The starting design is an antibody Fv modelled against an AcrR family transcriptional regulator from Leptospira.

Target: MQTPKESTKLSILNSAKEEFLEVGFDKASMRKIAKKANVSTSNIYNYFTNKEGILEQLVQSIISSIESGLNHISSDDHVEKRLNFSYETLKNRFNVILFFVDENRDILDLLLFHSNGSVFSNFLEDFTERITQLNIRQINYYKEHKGMQSLVTHDFFIRNLVSFFLNIFVEMIKNKKSKEEILEMEDNFLKFMHYGSKAILLDVNES

Starting design: VH: EVQLVESGGGLVQPGGSLRLSCAASEFALSNYAMSWVRQAPGKGLEWVSVIFNIFPPQYADSVKGRFTISRDSSKNTLYLQMNSLRAEDTAVYYCARSFLFRVFAYWGQGTLVTVSS VL: DIQMTQPPSPLFASVGDRVTITCRASQSIGNFLAWYQQKPGKAPKLLIYKANKLQSGVPSRFSGSGSETEFTLTISSLQPDDFATYYCQQTFSTSTTFGQGTKVEIK

This is the structural model for those sequences.
Amino acid sequence: MQTPKESTKLSILNSAKEEFLEVGFDKASMRKIAKKANVSTSNIYNYFTNKEGILEQLVQSIISSIESGLNHISSDDHVEKRLNFSYETLKNRFNVILFFVDENRDILDLLLFHSNGSVFSNFLEDFTERITQLNIRQINYYKEHKGMQSLVTHDFFIRNLVSFFLNIFVEMIKNKKSKEEILEMEDNFLKFMHYGSKAILLDVNES
Amino acid sequence: EVQLVESGGGLVQPGGSLRLSCAASEFALSNYAMSWVRQAPGKGLEWVSVIFNIFPPQYADSVKGRFTISRDSSKNTLYLQMNSLRAEDTAVYYCARSFLFRVFAYWGQGTLVTVSS
Amino acid sequence: DIQMTQPPSPLFASVGDRVTITCRASQSIGNFLAWYQQKPGKAPKLLIYKANKLQSGVPSRFSGSGSETEFTLTISSLQPDDFATYYCQQTFSTSTTFGQGTKVEIK
Repeated sequence: MQTPKESTKLSILNSAKEEFLEVGFDKASMRKIAKKANVSTSNIYNYFTNKEGILEQLVQSIISSIESGLNHISSDDHVEKRLNFSYETLKNRFNVILFFVDENRDILDLLLFHSNGSVFSNFLEDFTERITQLNIRQINYYKEHKGMQSLVTHDFFIRNLVSFFLNIFVEMIKNKKSKEEILEMEDNFLKFMHYGSKAILLDVNES
Repeated sequence: EVQLVESGGGLVQPGGSLRLSCAASEFALSNYAMSWVRQAPGKGLEWVSVIFNIFPPQYADSVKGRFTISRDSSKNTLYLQMNSLRAEDTAVYYCARSFLFRVFAYWGQGTLVTVSS
Repeated sequence: DIQMTQPPSPLFASVGDRVTITCRASQSIGNFLAWYQQKPGKAPKLLIYKANKLQSGVPSRFSGSGSETEFTLTISSLQPDDFATYYCQQTFSTSTTFGQGTKVEIK
């Protein structure tokens, strides 16, 4: 049950989301958001100091969910799984991300493509870098535990593999591809990623 | 305006227990990664624990197994249950809200926990 | 854990000075570094995130630079309000860690 103040706040948030998606964060204004939400320009400032605060409230739950997923994958509770880098592990991770993206398209669209001029404007680049460094650390850890320290880890190559992996979801949102369309190509994409990566990074021959 | 107010600190004997609270206002606590960060007298900052909206919480090794982070969405309150307390747990305990992966833009004023016989 | 090292405290300075505080990470953390200011009896205040991004409401005399393992916080012209302790924090790993702090004191 919502109070009148909570109902007004939700109306402002929904109106701001629409405005950001239409014109982008940088071109949006508190006056236009207030008009769209049917509140006075002075009254909107009783709820939010500026449009950055509105955007933060719209995206922060998704950012928190993304952080928690990264924390879950990289926790010490998964050390044994890191030593057994399997296709099944890759496929399970891909499916978790796919379903998350499908359920959160509007906010991810906002974050990825309509947040220019905000503190979130480089989110995809920053996320890609964080994932890249995590993968480099995991690969080096695996090599140390398998006696493979002499194999060179190519950071730039890893960066591009991460970008390739994430781009499927970026294109899914941008081109409005259904979850089902992605699932149909999933095995082809993941087999390419998995076996290609193992052959190059872990010195595993084709068989 | 975003506010975080800690309470529940005090003097406790080694081996004792204490529960800290952090009341949040102007935002739904359950939508954010929330952390406890502590500072021993005259020392630097140490991250203690984080709780997320979906996945299990994480703890610093120094407190793992002794401390439990939790929250009550109906009271918009974060908790830290501290068991088997030691002298080195003596600190001011802050709750903090994450901004962009463990960057802490919002902090409470802290609550002092003293572990002394 | 990633260790964050700051120079020994205190750092003595006068109003108007250019103050530089360094921070070193034990391994590469990219640009995932934050800087905090803390005054006695107060909670830390976020100044800089992602090595060089100024938090809203922080004066422009504060700036950050560096990447990978070496980072710098600069105060271009020290003001009376800037005498405080400054902490760096790596935000790269899930087990985030802070430097020991660098106290800026009046000369």

The heavy chain lies along the target helix spanning E56 to H72, while the light chain mainly meets the helix bearing D126, R130 and Q133. Heavy-chain F101 reaches both. Numbering runs sequentially along each chain, and each round edits the best design so far, called the template. All structures and binding effects here are model predictions, so experiments might show otherwise.

What does heavy-chain F52L do to a ring that rests on target E67, S68 and N71?

Prediction: The variant is far inferior by the score, and the model cannot place it reliably. Branched leucine may fit this helix surface less well than a flat ring.

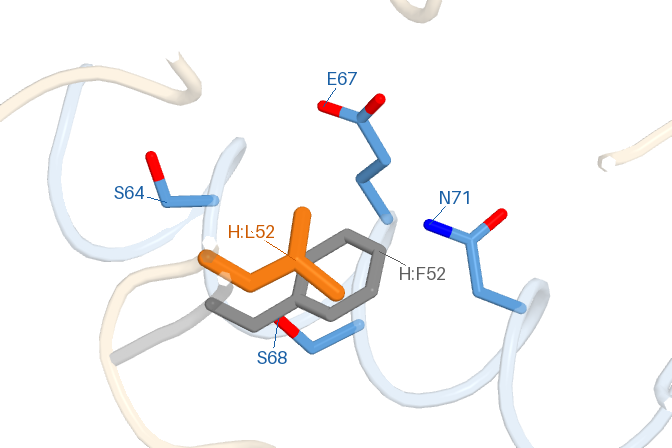
Heavy-chain F52L near target E67, S68 and N71, with the old side chain gray, the new one orange and target residues blue. Each close-up shows one of several predicted models, with close polar atoms joined by dashes; the text counts only contacts that most of the models share.

Light-chain F32 lies against target D126, E129 and R130. What follows from F32Y?

Prediction: Predicted binding is greatly reduced, and no dependable pose emerges. There may be no room for the added hydroxyl.

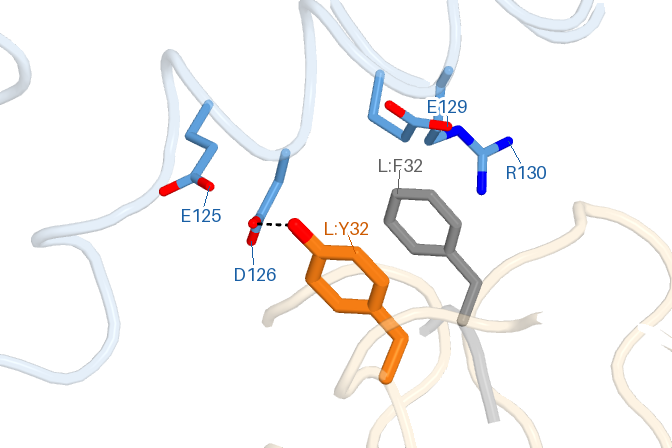
Light-chain F32Y with target D126, E129 and R130.

How does heavy-chain F55L fare with light-chain K50Y+F92Y? F55 covers target S68, G69 and H72, K50 forms a salt bridge with target D126, and F92 touches target R130 and Q133.

Prediction: This design is predicted to bind far more weakly, with its placement uncertain. Losing the salt bridge could matter, but the edits cannot be separated.

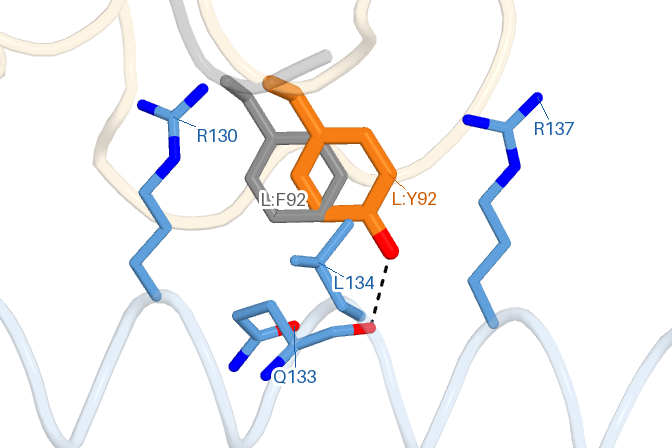
Light-chain F92Y with target R130, Q133, L134 and R137.

What about heavy-chain Y32R+F52D+F101L? Y32 meets target Q60, F52 lies on target E67, S68 and N71, and F101 nestles among target I66, E67, L70, F123 and R130.

Prediction: The result is far inferior by the score and has no trustworthy pose. Three rings vanish together, and the aspartate might also be repelled by E67.

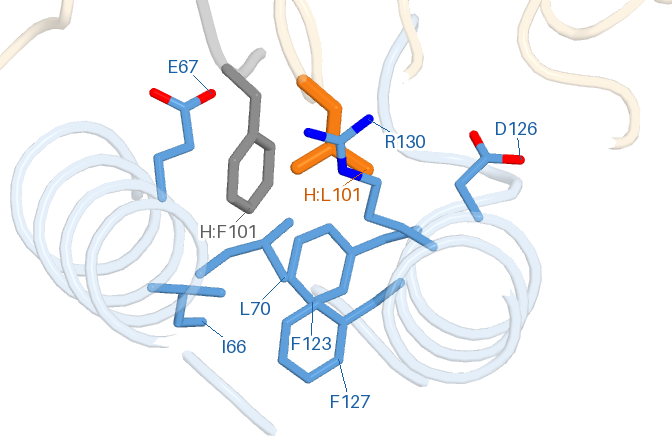
Heavy-chain F101L among target I66, L70, F123 and R130.

Heavy-chain F99 contacts target V119 and F120. What happens with F99S?

Prediction: A large reduction in predicted binding follows, without a settled pose. Small, polar serine probably leaves this hydrophobic loop uncovered.

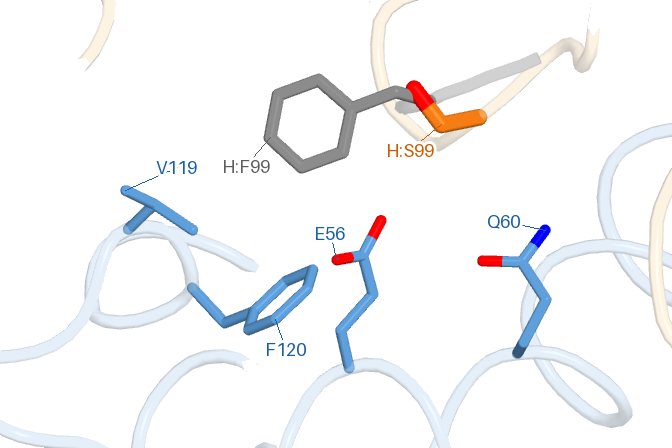
Heavy-chain F99S near target V119 and F120.

And if heavy-chain F99S comes with light-chain F92T+T94S, where F92 touches target R130 and Q133 and T94 touches target N71?

Prediction: Again the variant is predicted to bind far more weakly and cannot be placed with confidence. F99S does that alone, so little can be learned about the light-chain edits.

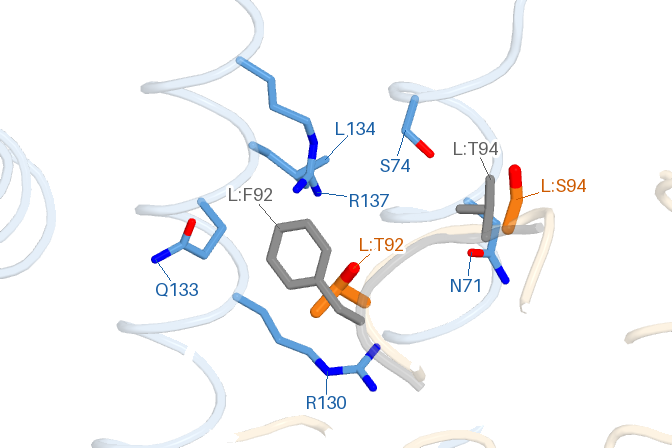
Light-chain F92T+T94S near target N71, R130 and Q133.

Light-chain G30 has no consistent contact with the target. What does G30S bring?

Prediction: Predicted binding is improved, and G30S enters the template. The serine sits against target E129 and hydrogen-bonds to it. A small donor beside a carboxylate plausibly outweighs the contacts lost between heavy-chain F99 and target F120, and between light-chain Y49 and target V119.

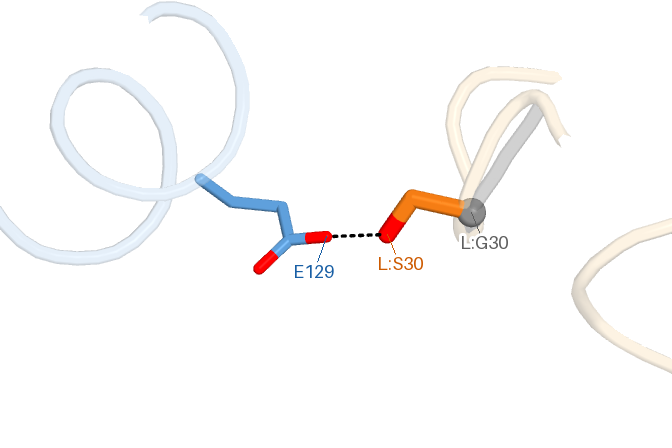
Light-chain G30S beside target E129.

Heavy-chain A105 also makes no regular target contact. How does A105D do?

Prediction: It is superior by the score and is carried forward. The aspartate lands near the like charge of target E56, which does not explain a gain. The benefit may be indirect, since heavy-chain Y32 now hydrogen-bonds to E56 and heavy-chain L100 reaches target F123.

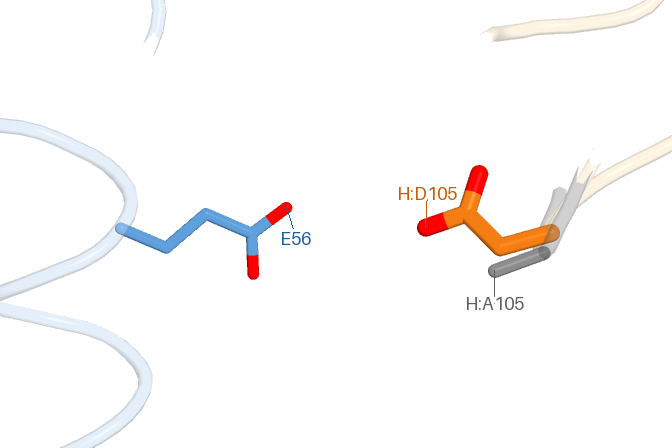
Heavy-chain A105D near target E56.

In the template, heavy-chain A33 only grazes target S64 and E67. What is the effect of A33L?

Prediction: The variant is predicted to bind more weakly. Leucine presses on both residues, but heavy-chain N31 and N53 lose their hydrogen bonds to the backbone of target S61, and heavy-chain F52 leaves E67. Although N31 finds target S64, the extra bulk seems to displace useful neighbors.

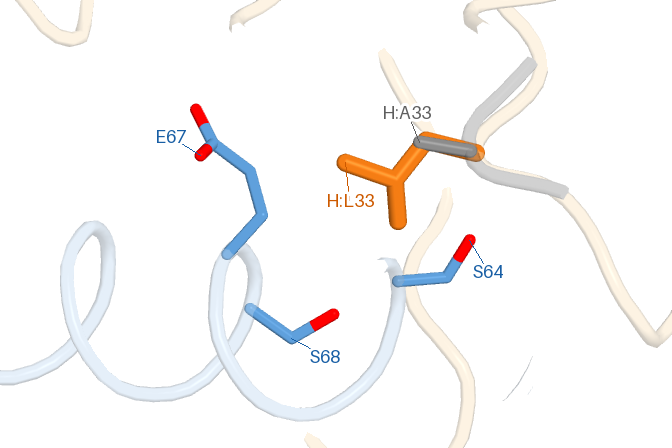
Heavy-chain A33L with target S64, E67 and S68.

What comes of heavy-chain F52P+F99Y with light-chain F92L? F52 lies on target E67, S68 and N71. F99 touches target V119 and bonds through its backbone to target Q60, while F92 meets target Q133 and R137.

Prediction: Predicted binding is reduced. Proline keeps only S68, and tyrosine rests on target E56, Q60 and F120 without the backbone bond. Leucine contacts target R130, Q133 and L134. Thinner coverage at position 52 is a possible cause, though no edit is isolated.

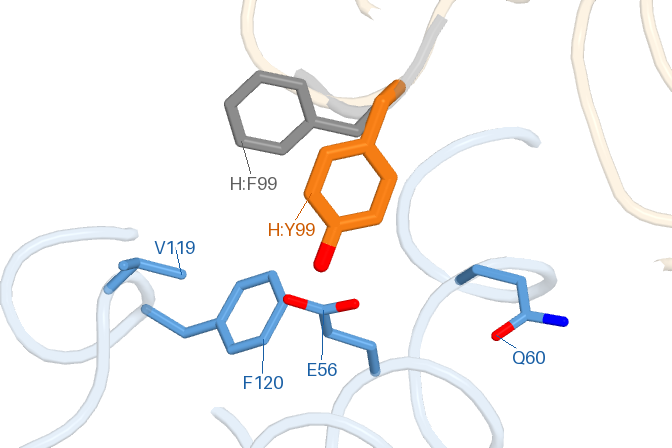
Heavy-chain F99Y with target E56, Q60, V119 and F120.

Heavy-chain F55 covers target S68, G69 and H72. Where does F55Y lead?

Prediction: Predicted binding is essentially unchanged, so the template stays. Tyrosine covers the same residues, suggesting that the ring does the work and the hydroxyl is merely tolerated.

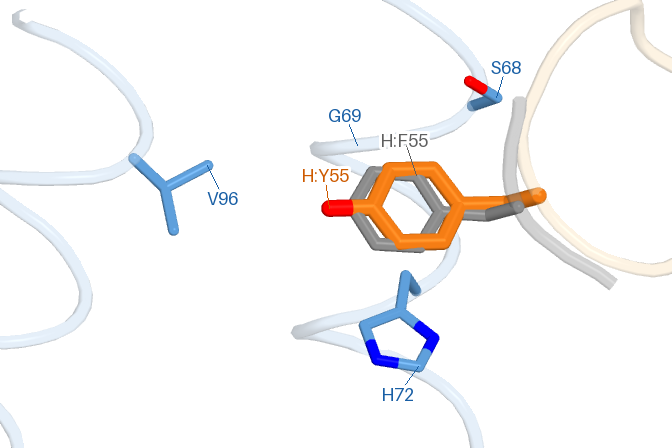
Heavy-chain F55Y over target S68, G69 and H72.

What does heavy-chain N53I do, given that the asparagine hydrogen-bonds to target S61 and S65?

Prediction: It is far inferior by the score. Isoleucine touches target S61 and S64, but its side chain cannot hydrogen-bond, and heavy-chain I54 loses hold of S65. This serine-rich stretch appears to need a polar partner.

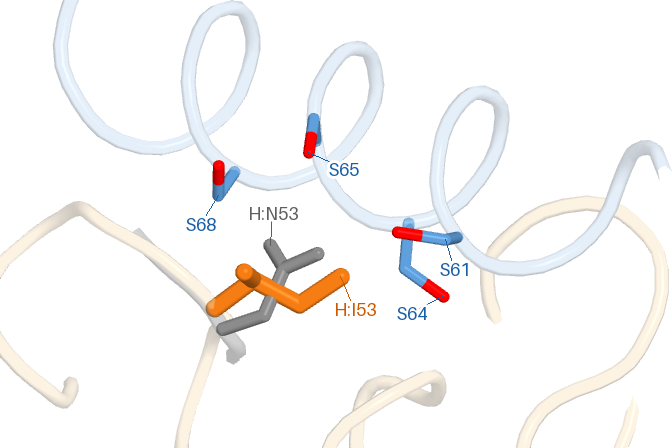
Heavy-chain N53I beside target S61, S64 and S65.

How does light-chain Q27K+S30D+T91P perform? Q27 hydrogen-bonds to target R137, S30 to target E129, and the T91 backbone to target R130.

Prediction: The design is predicted to bind much more weakly. Lysine loses R137, and aspartate puts a negative charge against E129, while proline keeps the backbone bond. Mismatched charges are a reasonable suspect, though proline could also strain the loop.

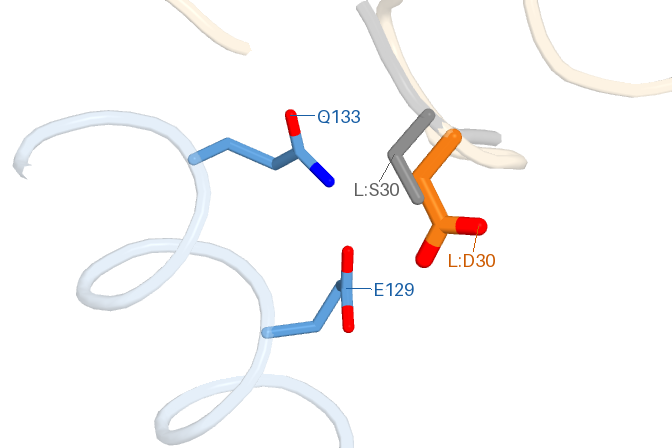
Light-chain S30D near target E129 and Q133.

What about light-chain N31F+S93V+T94V? N31 has no stable target contact, S93 brushes target R137, and T94 rests on target N71.

Prediction: Predicted binding is improved, and all three edits join the template. F31 lies across target D126 and E129, as light-chain F32 gives up D126. V93 skims target L134 and R137, and V94 keeps N71. Heavy-chain F101 gains target F127, and light-chain F92 gains L134. Added nonpolar packing may be responsible, but the credit belongs to the set.

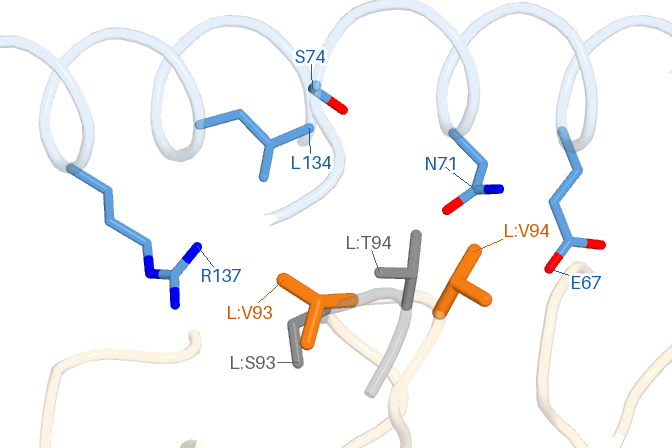
Light-chain S93V+T94V near target N71, L134 and R137.

What follows from heavy-chain N31W+R97E+F101W? N31 shares a backbone hydrogen bond with target S61, R97 forms a salt bridge with target E56, and F101 sits among target I63, E67, F123, F127 and R130.

Prediction: By the score, this variant is far inferior. W31 shifts to target L13 and Q57, E97 loses the salt bridge, and W101 only just reaches E67. Charge reversal and a ring too large for its pocket could each contribute.

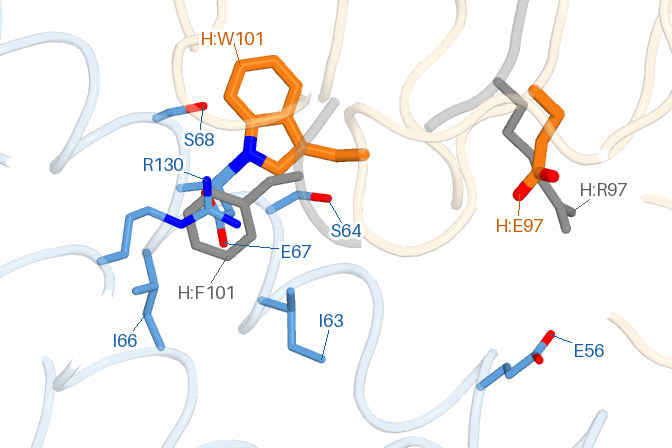
Heavy-chain R97E+F101W with target E56, I63, E67 and R130.

Heavy-chain Q58 touches target N71, heavy-chain S98 grazes target Q60, and light-chain Q27 hydrogen-bonds to target R137. What happens with heavy-chain Q58Y+S98T and light-chain Q27D?

Prediction: Predicted binding stays about level, and the edits are not kept. Y58 hydrogen-bonds to the backbone of target N71 and H72, D27 forms a salt bridge with R137, and T98 remains marginal. The new contacts do not explain the lack of gain.

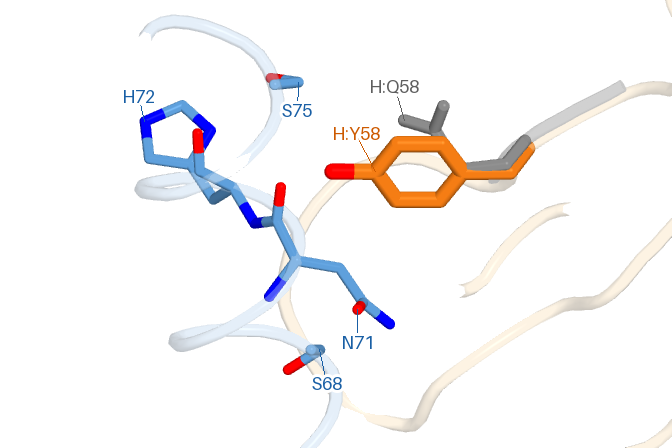
Heavy-chain Q58Y near target N71 and H72.

Heavy-chain F52 now rests on target E67 and S68. How does F52M compare?

Prediction: The two are about even by the score, and the template keeps phenylalanine. Methionine covers both residues plus target N71, which heavy-chain Q58 releases. A long, flexible side chain may follow this surface better than leucine, although leucine was tried on an earlier template.

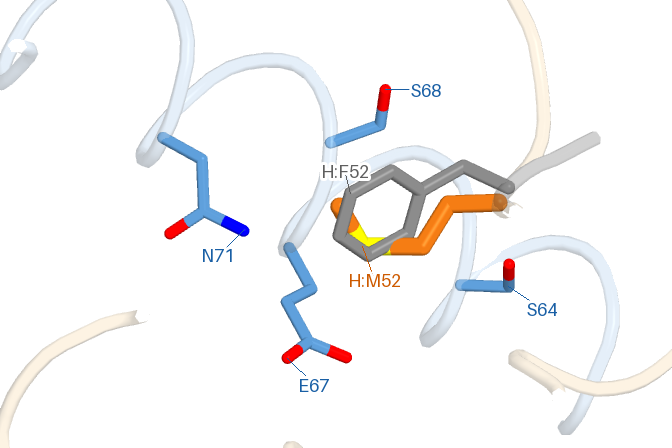
Heavy-chain F52M with target E67, S68 and N71.

The best design overall carries heavy-chain A105D and light-chain G30S+N31F+S93V+T94V. It is predicted to bind far more tightly than the start, with a confidently modelled interface.

Final design: VH: EVQLVESGGGLVQPGGSLRLSCAASEFALSNYAMSWVRQAPGKGLEWVSVIFNIFPPQYADSVKGRFTISRDSSKNTLYLQMNSLRAEDTAVYYCARSFLFRVFDYWGQGTLVTVSS VL: DIQMTQPPSPLFASVGDRVTITCRASQSISFFLAWYQQKPGKAPKLLIYKANKLQSGVPSRFSGSGSETEFTLTISSLQPDDFATYYCQQTFVVSTTFGQGTKVEIK

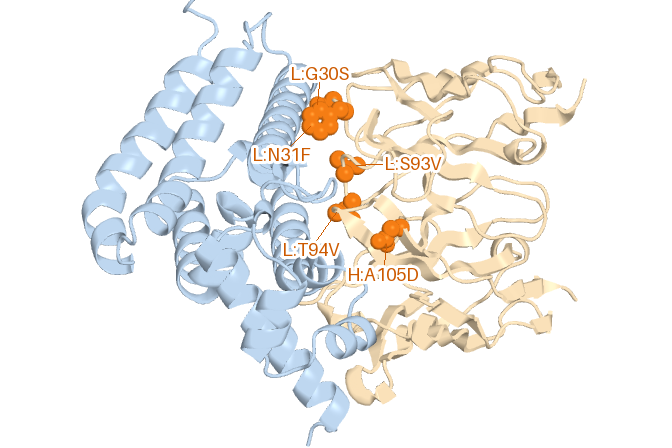
The whole final complex, with the target pale blue, the binder pale orange and side chains that differ from the start as orange spheres.

What, then, does this target want? On the heavy chain, the predictions favor phenylalanine at 99 over the target's V119 and F120, and at 101 between its helices, though 101 was only changed alongside other edits. They favor phenylalanine or methionine at 52, either phenylalanine or tyrosine at 55, a hydrogen-bonding asparagine at 53 and a small residue at 33. Aspartate at 105 helps, perhaps indirectly.

On the light chain, they favor serine at 30 facing target E129, phenylalanine at 32, and F31, V93 and V94 as a group. The best design also retains salt bridges from heavy-chain R97 and R102 to target E56 and E67, and from light-chain K50 to target D126.

The predictions argue against leucine at heavy-chain 33 or 52, isoleucine at heavy-chain 53, serine at heavy-chain 99 and tyrosine at light-chain 32. Less certainly, they discourage acidic residues at heavy-chain 97 and light-chain 30, which face target glutamates.